Nanobody variants against a DUF3081 domain-containing protein

The target is a DUF3081 domain-containing protein from Alteromonadales.

Target sequence: MKNNLDVKRSLLIFNQIISHGERNNGRSVFNGMSAWYDFDGYTCYLAFNEVTLTLLFHGKYLIDSPSAESLAAFEKKLSQFN

Starting nanobody, numbered sequentially along the chain: QVQLQESGGGLVQAGGSLRLSCTTSGFTSSILLISWFRQAPGEEREFVGRIFLMITDPYYADSVKGRFTISRDNAKNTFYLQMNSLKTEDTAVYYCAALSIMDSFLYWGQGTQVTVSS

Folding the sequences together gives this model.
């Protein structure tokens, strides 16, 4: 697998952040990344700086980034978990 | 694969209580959260409540808040929906569901009927 977002890995990182992170106002922060979820828990969010990744059902996702530079920093941050 | 089986449904009078069970098996370590839904005939499926497995952050729909509680047994394979102060509007087939980290799929049980009579 390559080049598209690794949704399984992103969900694992999400779970690490909500499990181990410092929770404040419904958002958890761990290792510099933020995580939160909708009321029912089925839409999950990861954020780093100005980039937000929205994780949806069945391997679908959306990324909100203001620039390619911000997106590259986000992807680098994800790769540094482990 | 996560497998789910509901039980405990039945006929109960309004004002009464009922406890549903959801037994999970398969790759249960991959479950992020467990939720309950319900569906009355001719209606869309309605969210009831959910819990995460790794943190304490329960959430319930407004229509059941204060009356329904989700819990987990000590062996950690069974989840419960305790339903108190039941109303005729609570009549529905109740489903438990699990969101799996492994594939981001939502896995469903077959449902159990709850009928609340006045």
């Amino acid at each position: 697998m390559k080049n598209n977002l690794d949704v399984k890995r992103s969900l694992l990182i999400f779970n690490q952040i909500i499990s181990h992170g410092e929770r404040n106002n419904g958002r958890s922060v761990f290792n510099g990344m933020s995580a939160w979820y909708d009321f029912d828990g089925y839409t999950c969010y990861l954020a780093f700086n100005e980039v937000t990744l929205t994780l949806l059902f069945h391997g679908k996702y959306l990324i909100d980034s203001p620039s390619a530079e911000s997106l590259a920093a986000f992807e680098k941050k994800l790769s540094q978990f482990n | 694969q996560v497998q789910l089986q509901e039980s405990g449904g039945g006929l109960v009078q309004a004002g009464g209580s009922l406890r549903l069970s959801c037994t999970t098996s398969g790759f249960t370590s991959s479950i992020l959260l467990i939720s309950w839904f319900r569906q009355a005939p001719g209606e869309e499926r309605e969210f009831v409540g959910r819990i995460f497995l790794m943190i304490t952050d329960p959430y319930y729909a407004d229509s059941v808040k204060g009356r329904f509680t989700i819990s987990r047994d000590n062996a950690k394979n069974t989840f419960y929906l305790q339903m108190n102060s039941l109303k005729t509007e609570d009549t529905a087939v109740y489903y438990c569901a699990a969101l799996s980290i492994m594939d981001s799929f939502l896995y469903w049980g077959q449902g159990t009927q709850v009928t609340v009579s006045s």

All structures and changes in binding described here are computed, not measured.

1. The binder's T56 grazes target R23, and its I101 rests against target L11, L12 and N15. Which ranks higher, the start or a variant with T to D at position 56 and I to M at position 101? Result: The variant is predicted to bind far more strongly and becomes the working design. D56 has no steady contact, while M101 meets the same helix residues as before. Flexible methionine may fit them better, but neither swap is tested alone.

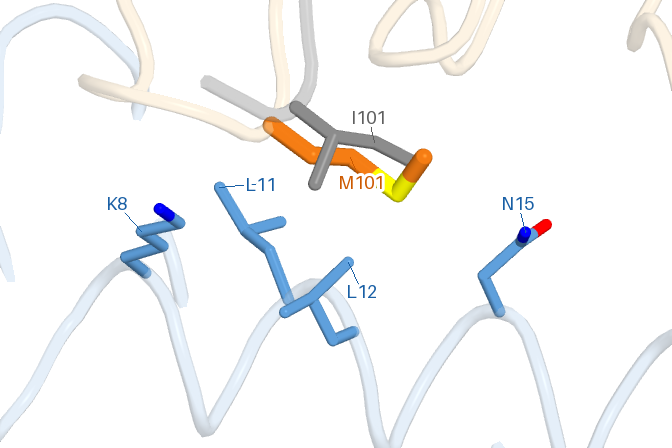
I to M at position 101, with the old side chain gray, the new one orange, and target K8, L11, L12 and N15 blue. Only one of the repeated predictions is pictured each time, with dashes for its possible hydrogen bonds; the text counts only contacts that most of the models share.

2. Binder S35 hydrogen-bonds to target Y42, and binder M54 brushes target N15 and S19. How would binding shift with S to D at position 35 and M to L at position 54? Result: It is predicted to weaken sharply, and no reliable bound structure emerges. Placing a charge beside the largely enclosed Y42 ring is a plausible cause.

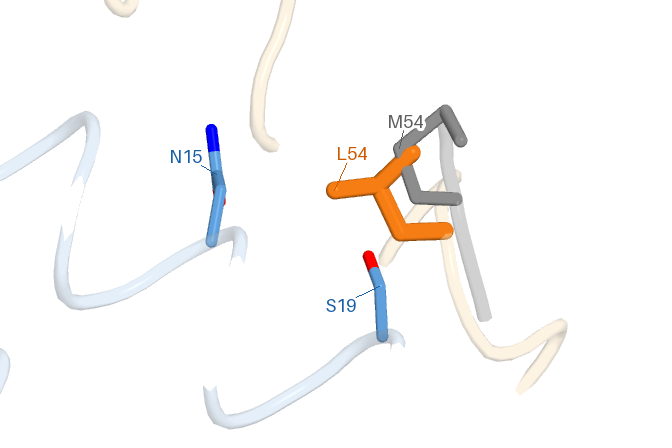
M to L at position 54, beside target N15 and S19.

3. Binder S35 bonds to target Y42, while binder D57 forms a salt bridge with target R23 and a hydrogen bond with target Y37. Would S to Y at position 35 and D to Y at position 57 give a better binder? Result: No, a much worse one is predicted, with its placement uncertain. Tyrosine may crowd position 35, and at 57 it removes the charge that pairs with R23.

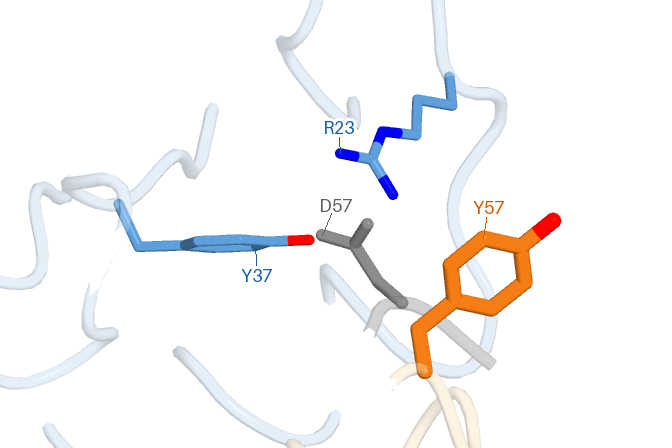
D to Y at position 57, overlaid on the earlier design's pose, with target R23 and Y37.

4. Binder R50 hydrogen-bonds to the backbone of target F39 and D40, and binder I55 touches target I18 and Y37. Is the binder worse after R to Y at position 50 and I to L at position 55? Result: Yes, modelled binding is far worse, with no dependable arrangement of the complex. Tyrosine probably cannot reproduce arginine's bonds to this acidic loop, though the leucine may also matter.

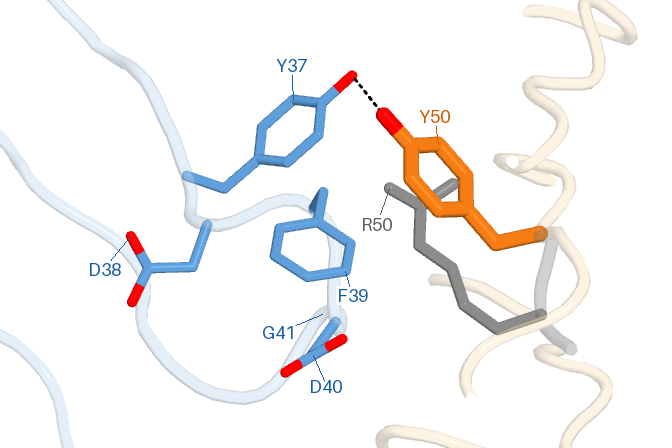
R to Y at position 50, beside target Y37 through G41.

5. Binder D103 lightly touches target G59, and binder L106 lies against target Y42. Does a variant with D to Q at position 103 and L to I at position 106 bind better or worse than the working design? Result: Worse; predicted binding drops steeply. No trustworthy structure shows why, but isoleucine's earlier branching may fit Y42 poorly, or losing aspartate may reshape the binder's CDR3 loop.

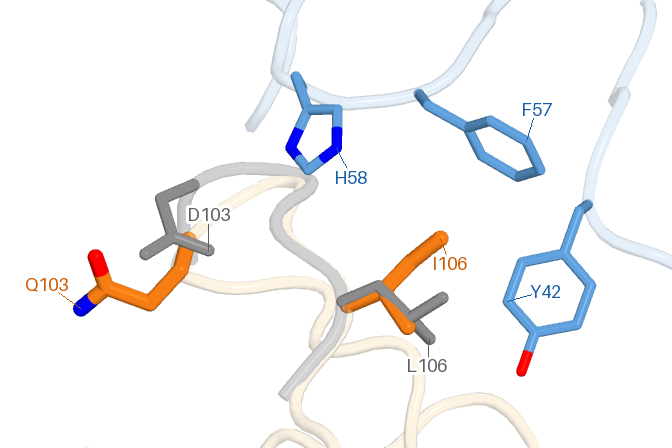
L to I at position 106 and D to Q at position 103, with target Y42, F57 and H58.

6. Binder M101 covers target L11, L12 and N15, while binder D103 skims target G59. Which ranks higher, the working design or a variant with M to D at position 101 and D to N at position 103? Result: The working design is predicted to bind much more strongly. The variant finds no convincing position, probably because a charged aspartate suits the helix's leucines poorly.

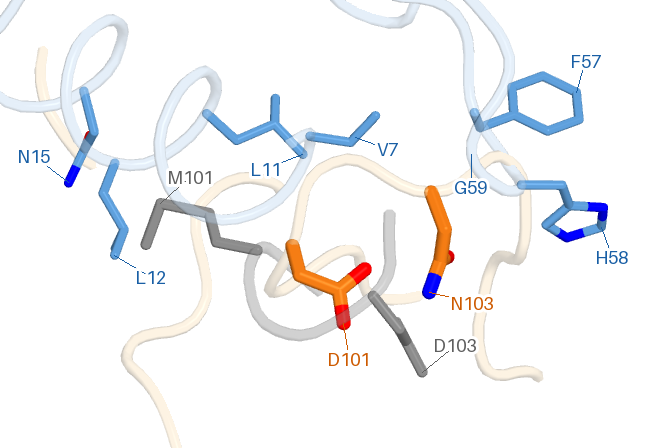
M to D at position 101 and D to N at position 103, overlaid on the earlier design's pose, near target L11, L12, N15 and G59.

7. Binder F52 sits against target I18 and Y37, and binder L99 against target Y42. How would binding shift with F to I at position 52 and L to V at position 99? Result: It is expected to weaken greatly, and the bound geometry is unresolved. Both replacements are hydrophobic but smaller, so they may leave gaps.

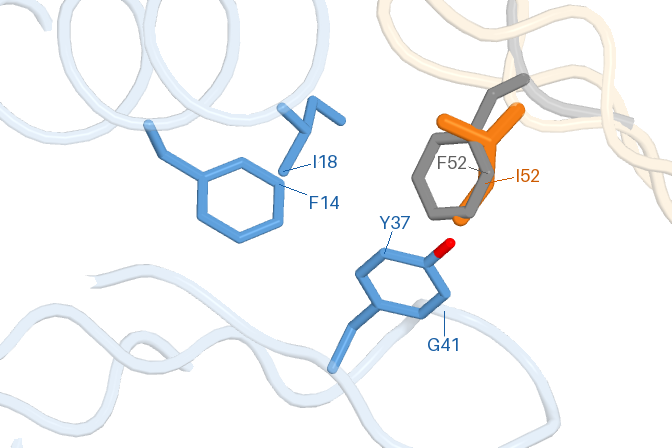
F to I at position 52, overlaid on the earlier design's pose, with target F14, I18, Y37 and G41.

8. Binder F52 contacts target I18 and Y37, while binder Y59 leans on target F39. Would F to I at position 52 and Y to R at position 59 give a better binder? Result: No, the prediction is far worse, without a credible complex. The swap shared with the previous variant casts suspicion on losing the F52 ring, though it is not isolated.

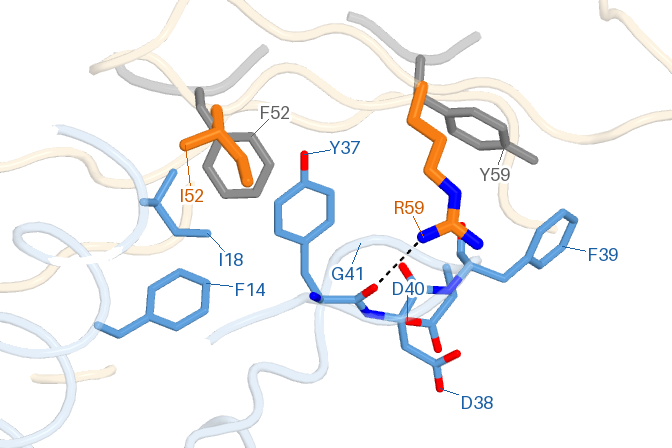
Y to R at position 59 and F to I at position 52, near target F14, I18, Y37 and F39.

9. Binder F52 meets target I18 and Y37, and binder M101 meets target L11, L12 and N15. Is the binder worse after F to M at position 52 and M to L at position 101? Result: Yes, computed binding is much worse, and the new contacts cannot be assigned. Methionine may be a poor substitute for a flat ring at 52, and the leucine could add to the loss.

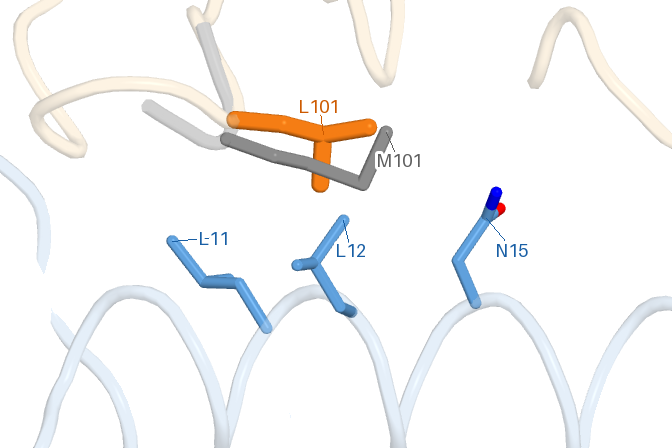
M to L at position 101, with target L11, L12 and N15.

10. Binder L33 touches target G41 and Y42. Binder S104 touches target F57 and hydrogen-bonds to the backbone of target H58 and G59. Is binding better or worse with L to A at position 33 and S to F at position 104? Result: Worse; predicted binding falls heavily, leaving no settled structure. Alanine probably uncovers part of Y42, and phenylalanine cannot supply serine's side-chain hydrogen bonds.

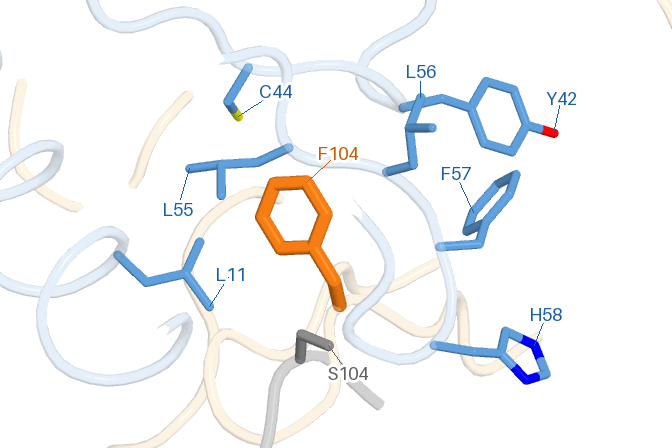
S to F at position 104, near target L11, Y42, C44 and L55 through H58.

11. Binder M101 lies along target L11, L12 and N15, and binder F105 rests on target H58. Which ranks higher, the working design or a variant with M to L at position 101 and F to S at position 105? Result: The working design is predicted to bind more strongly. L101 keeps the same partners and S105 hydrogen-bonds to H58, but binder S104 loses contact with target F57. These modest changes do not clearly explain the decline.

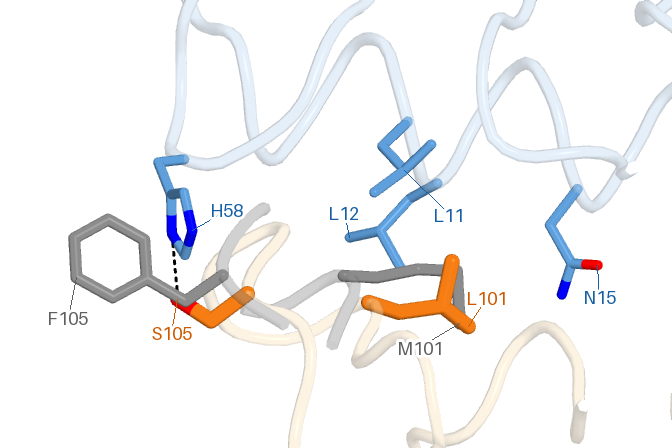
M to L at position 101 and F to S at position 105, with target L11, L12, N15 and H58.

12. Binder M101 contacts the target helix, and binder S104 bonds to the backbone of target H58 and G59. How would binding shift with M to G at position 101 and S to Y at position 104? Result: It is predicted to weaken severely, with no reliable fit. Glycine removes the side chain covering the helix, and a rigid ring may not fit at 104.

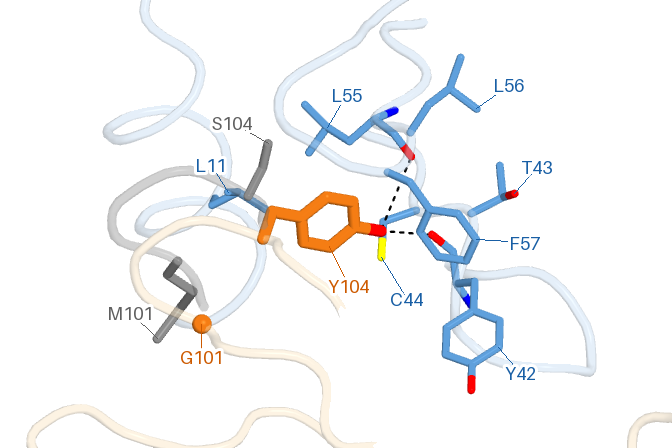
S to Y at position 104 and M to G at position 101, near target L11, Y42, C44 and L55 through F57.

13. Binder M54 barely reaches target N15 and S19, while binder F105 lies against target H58. Would M to S at position 54 and F to N at position 105 give a better binder? Result: Yes, a better binder is predicted, and it becomes the working design. S54 hydrogen-bonds to N15 and S19, N105 still touches H58, and binder S104 trades its contact with target F57 for a bond to the backbone of target L56. Serine seems well matched to the helix's polar patch, though the swaps may share the credit.

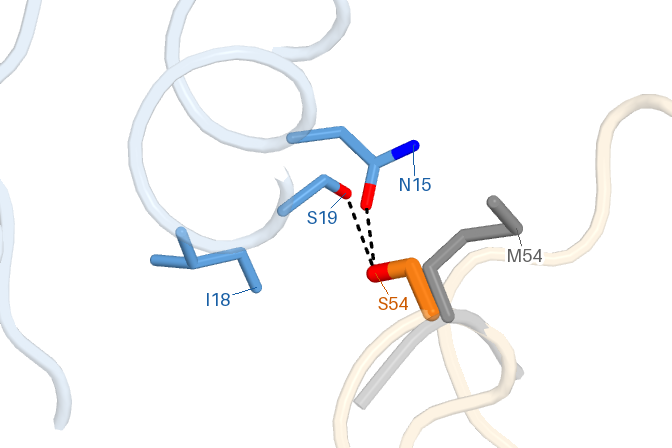
M to S at position 54, with target N15, I18 and S19.

14. Binder Y59 rests on target F39, and binder M101 on target L11, L12 and N15. Is the binder worse after Y to I at position 59 and M to L at position 101? Result: Yes, it is predicted to bind far worse. I59 keeps F39, but L101 no longer reaches N15. Binder D57, L99 and M102 also lose packing against target Y37, Y42 and K8, respectively. Every variant with L101 has lost ground, suggesting that methionine's reach matters.

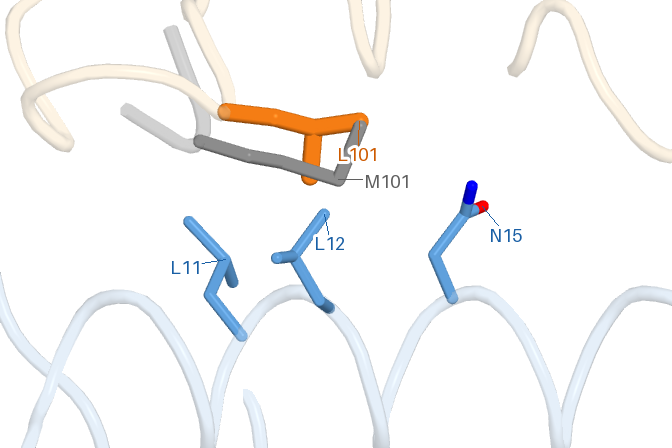
M to L at position 101, beside target L11, L12 and N15.

15. Binder I55 touches target I18, and binder Y59 touches target F39. Is binding better or worse with I to V at position 55 and Y to R at position 59? Result: Neither; predicted binding is about the same, so the working design stays. Both new residues keep those partners, and binder F52 gains contact with target G41. Arginine's long chain may stand in for the ring, which points further toward position 52 as the trouble in variant 8.

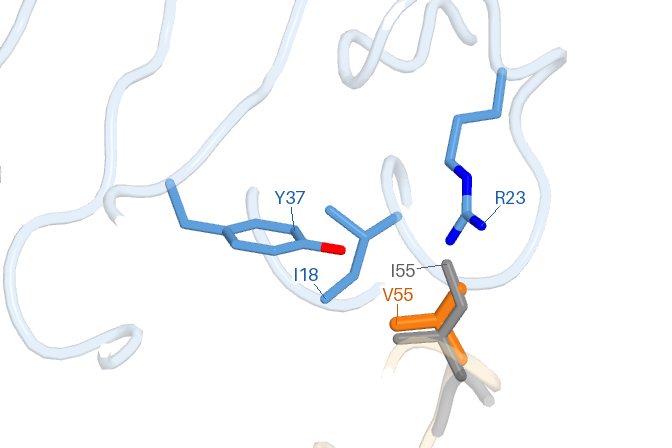
I to V at position 55, with target I18, R23 and Y37.

16. Binder I55 touches target I18, and binder S104 bonds to the backbone of target L56, H58 and G59. Which ranks higher, the working design or a variant with I to V at position 55 and S to Q at position 104? Result: The variant is predicted to be stronger and is kept. V55 retains I18. Q104 lies against target L11, L55 and L56, hydrogen-bonds to the backbone of target Y42, L55 and L56, and keeps the main-chain bond with H58. Binder D103 and N105 gain bonds to G59 and H58, respectively, and binder L99 reaches target F57. Since V55 also appears in the neutral variant 15, glutamine's longer polar reach is the likelier explanation, though unproven.

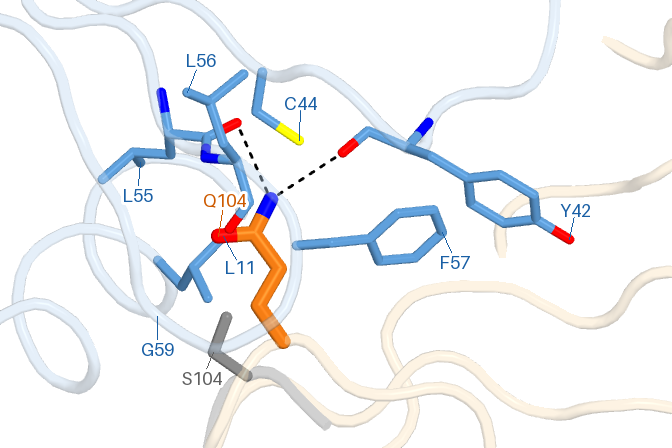
S to Q at position 104, near target L11, Y42, L55 and L56.

Variant 16 is the best overall, with predicted binding far above the start. It carries S54, V55, D56, M101, Q104 and N105.

Final sequence: QVQLQESGGGLVQAGGSLRLSCTTSGFTSSILLISWFRQAPGEEREFVGRIFLSVDDPYYADSVKGRFTISRDNAKNTFYLQMNSLKTEDTAVYYCAALSMMDQNLYWGQGTQVTVSS

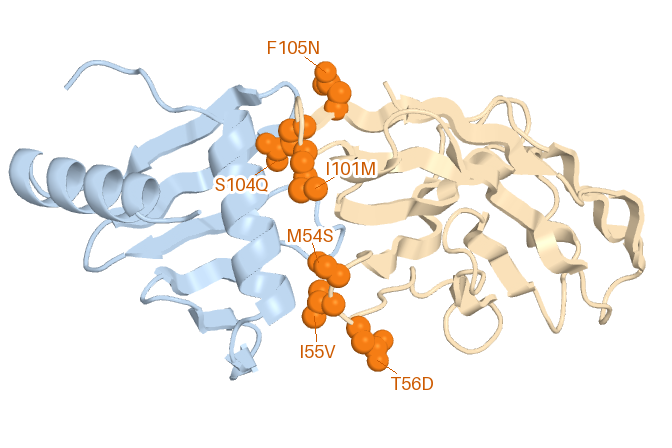
The final complex, with the target pale blue, the binder pale orange and side chains that differ from the start as orange spheres.

The predictions favor a binder that surrounds target Y42 with hydrophobic L33, F37, L99 and L106, plus a small hydrogen-bonding S35. Along the target helix, they favor binder L32, an aromatic F52, a flexible M101, a small polar S54, and valine or isoleucine at 55. Binder R50 bonds to the target's acidic loop, and binder D57 pairs with target R23 and Y37. Position 104 suits a polar side chain, apparently best glutamine, that can reach the target backbone, while 59 and 105 can do without rings.

Because the swaps come in pairs, the warnings are inferences. The predictions disfavor charge or bulk at 35, tyrosine at 50 or 57, smaller side chains at 33, 52 or 99, and isoleucine at 106 and perhaps 59. They also disfavor aromatic rings at 104, and aspartate, glycine or leucine at 101.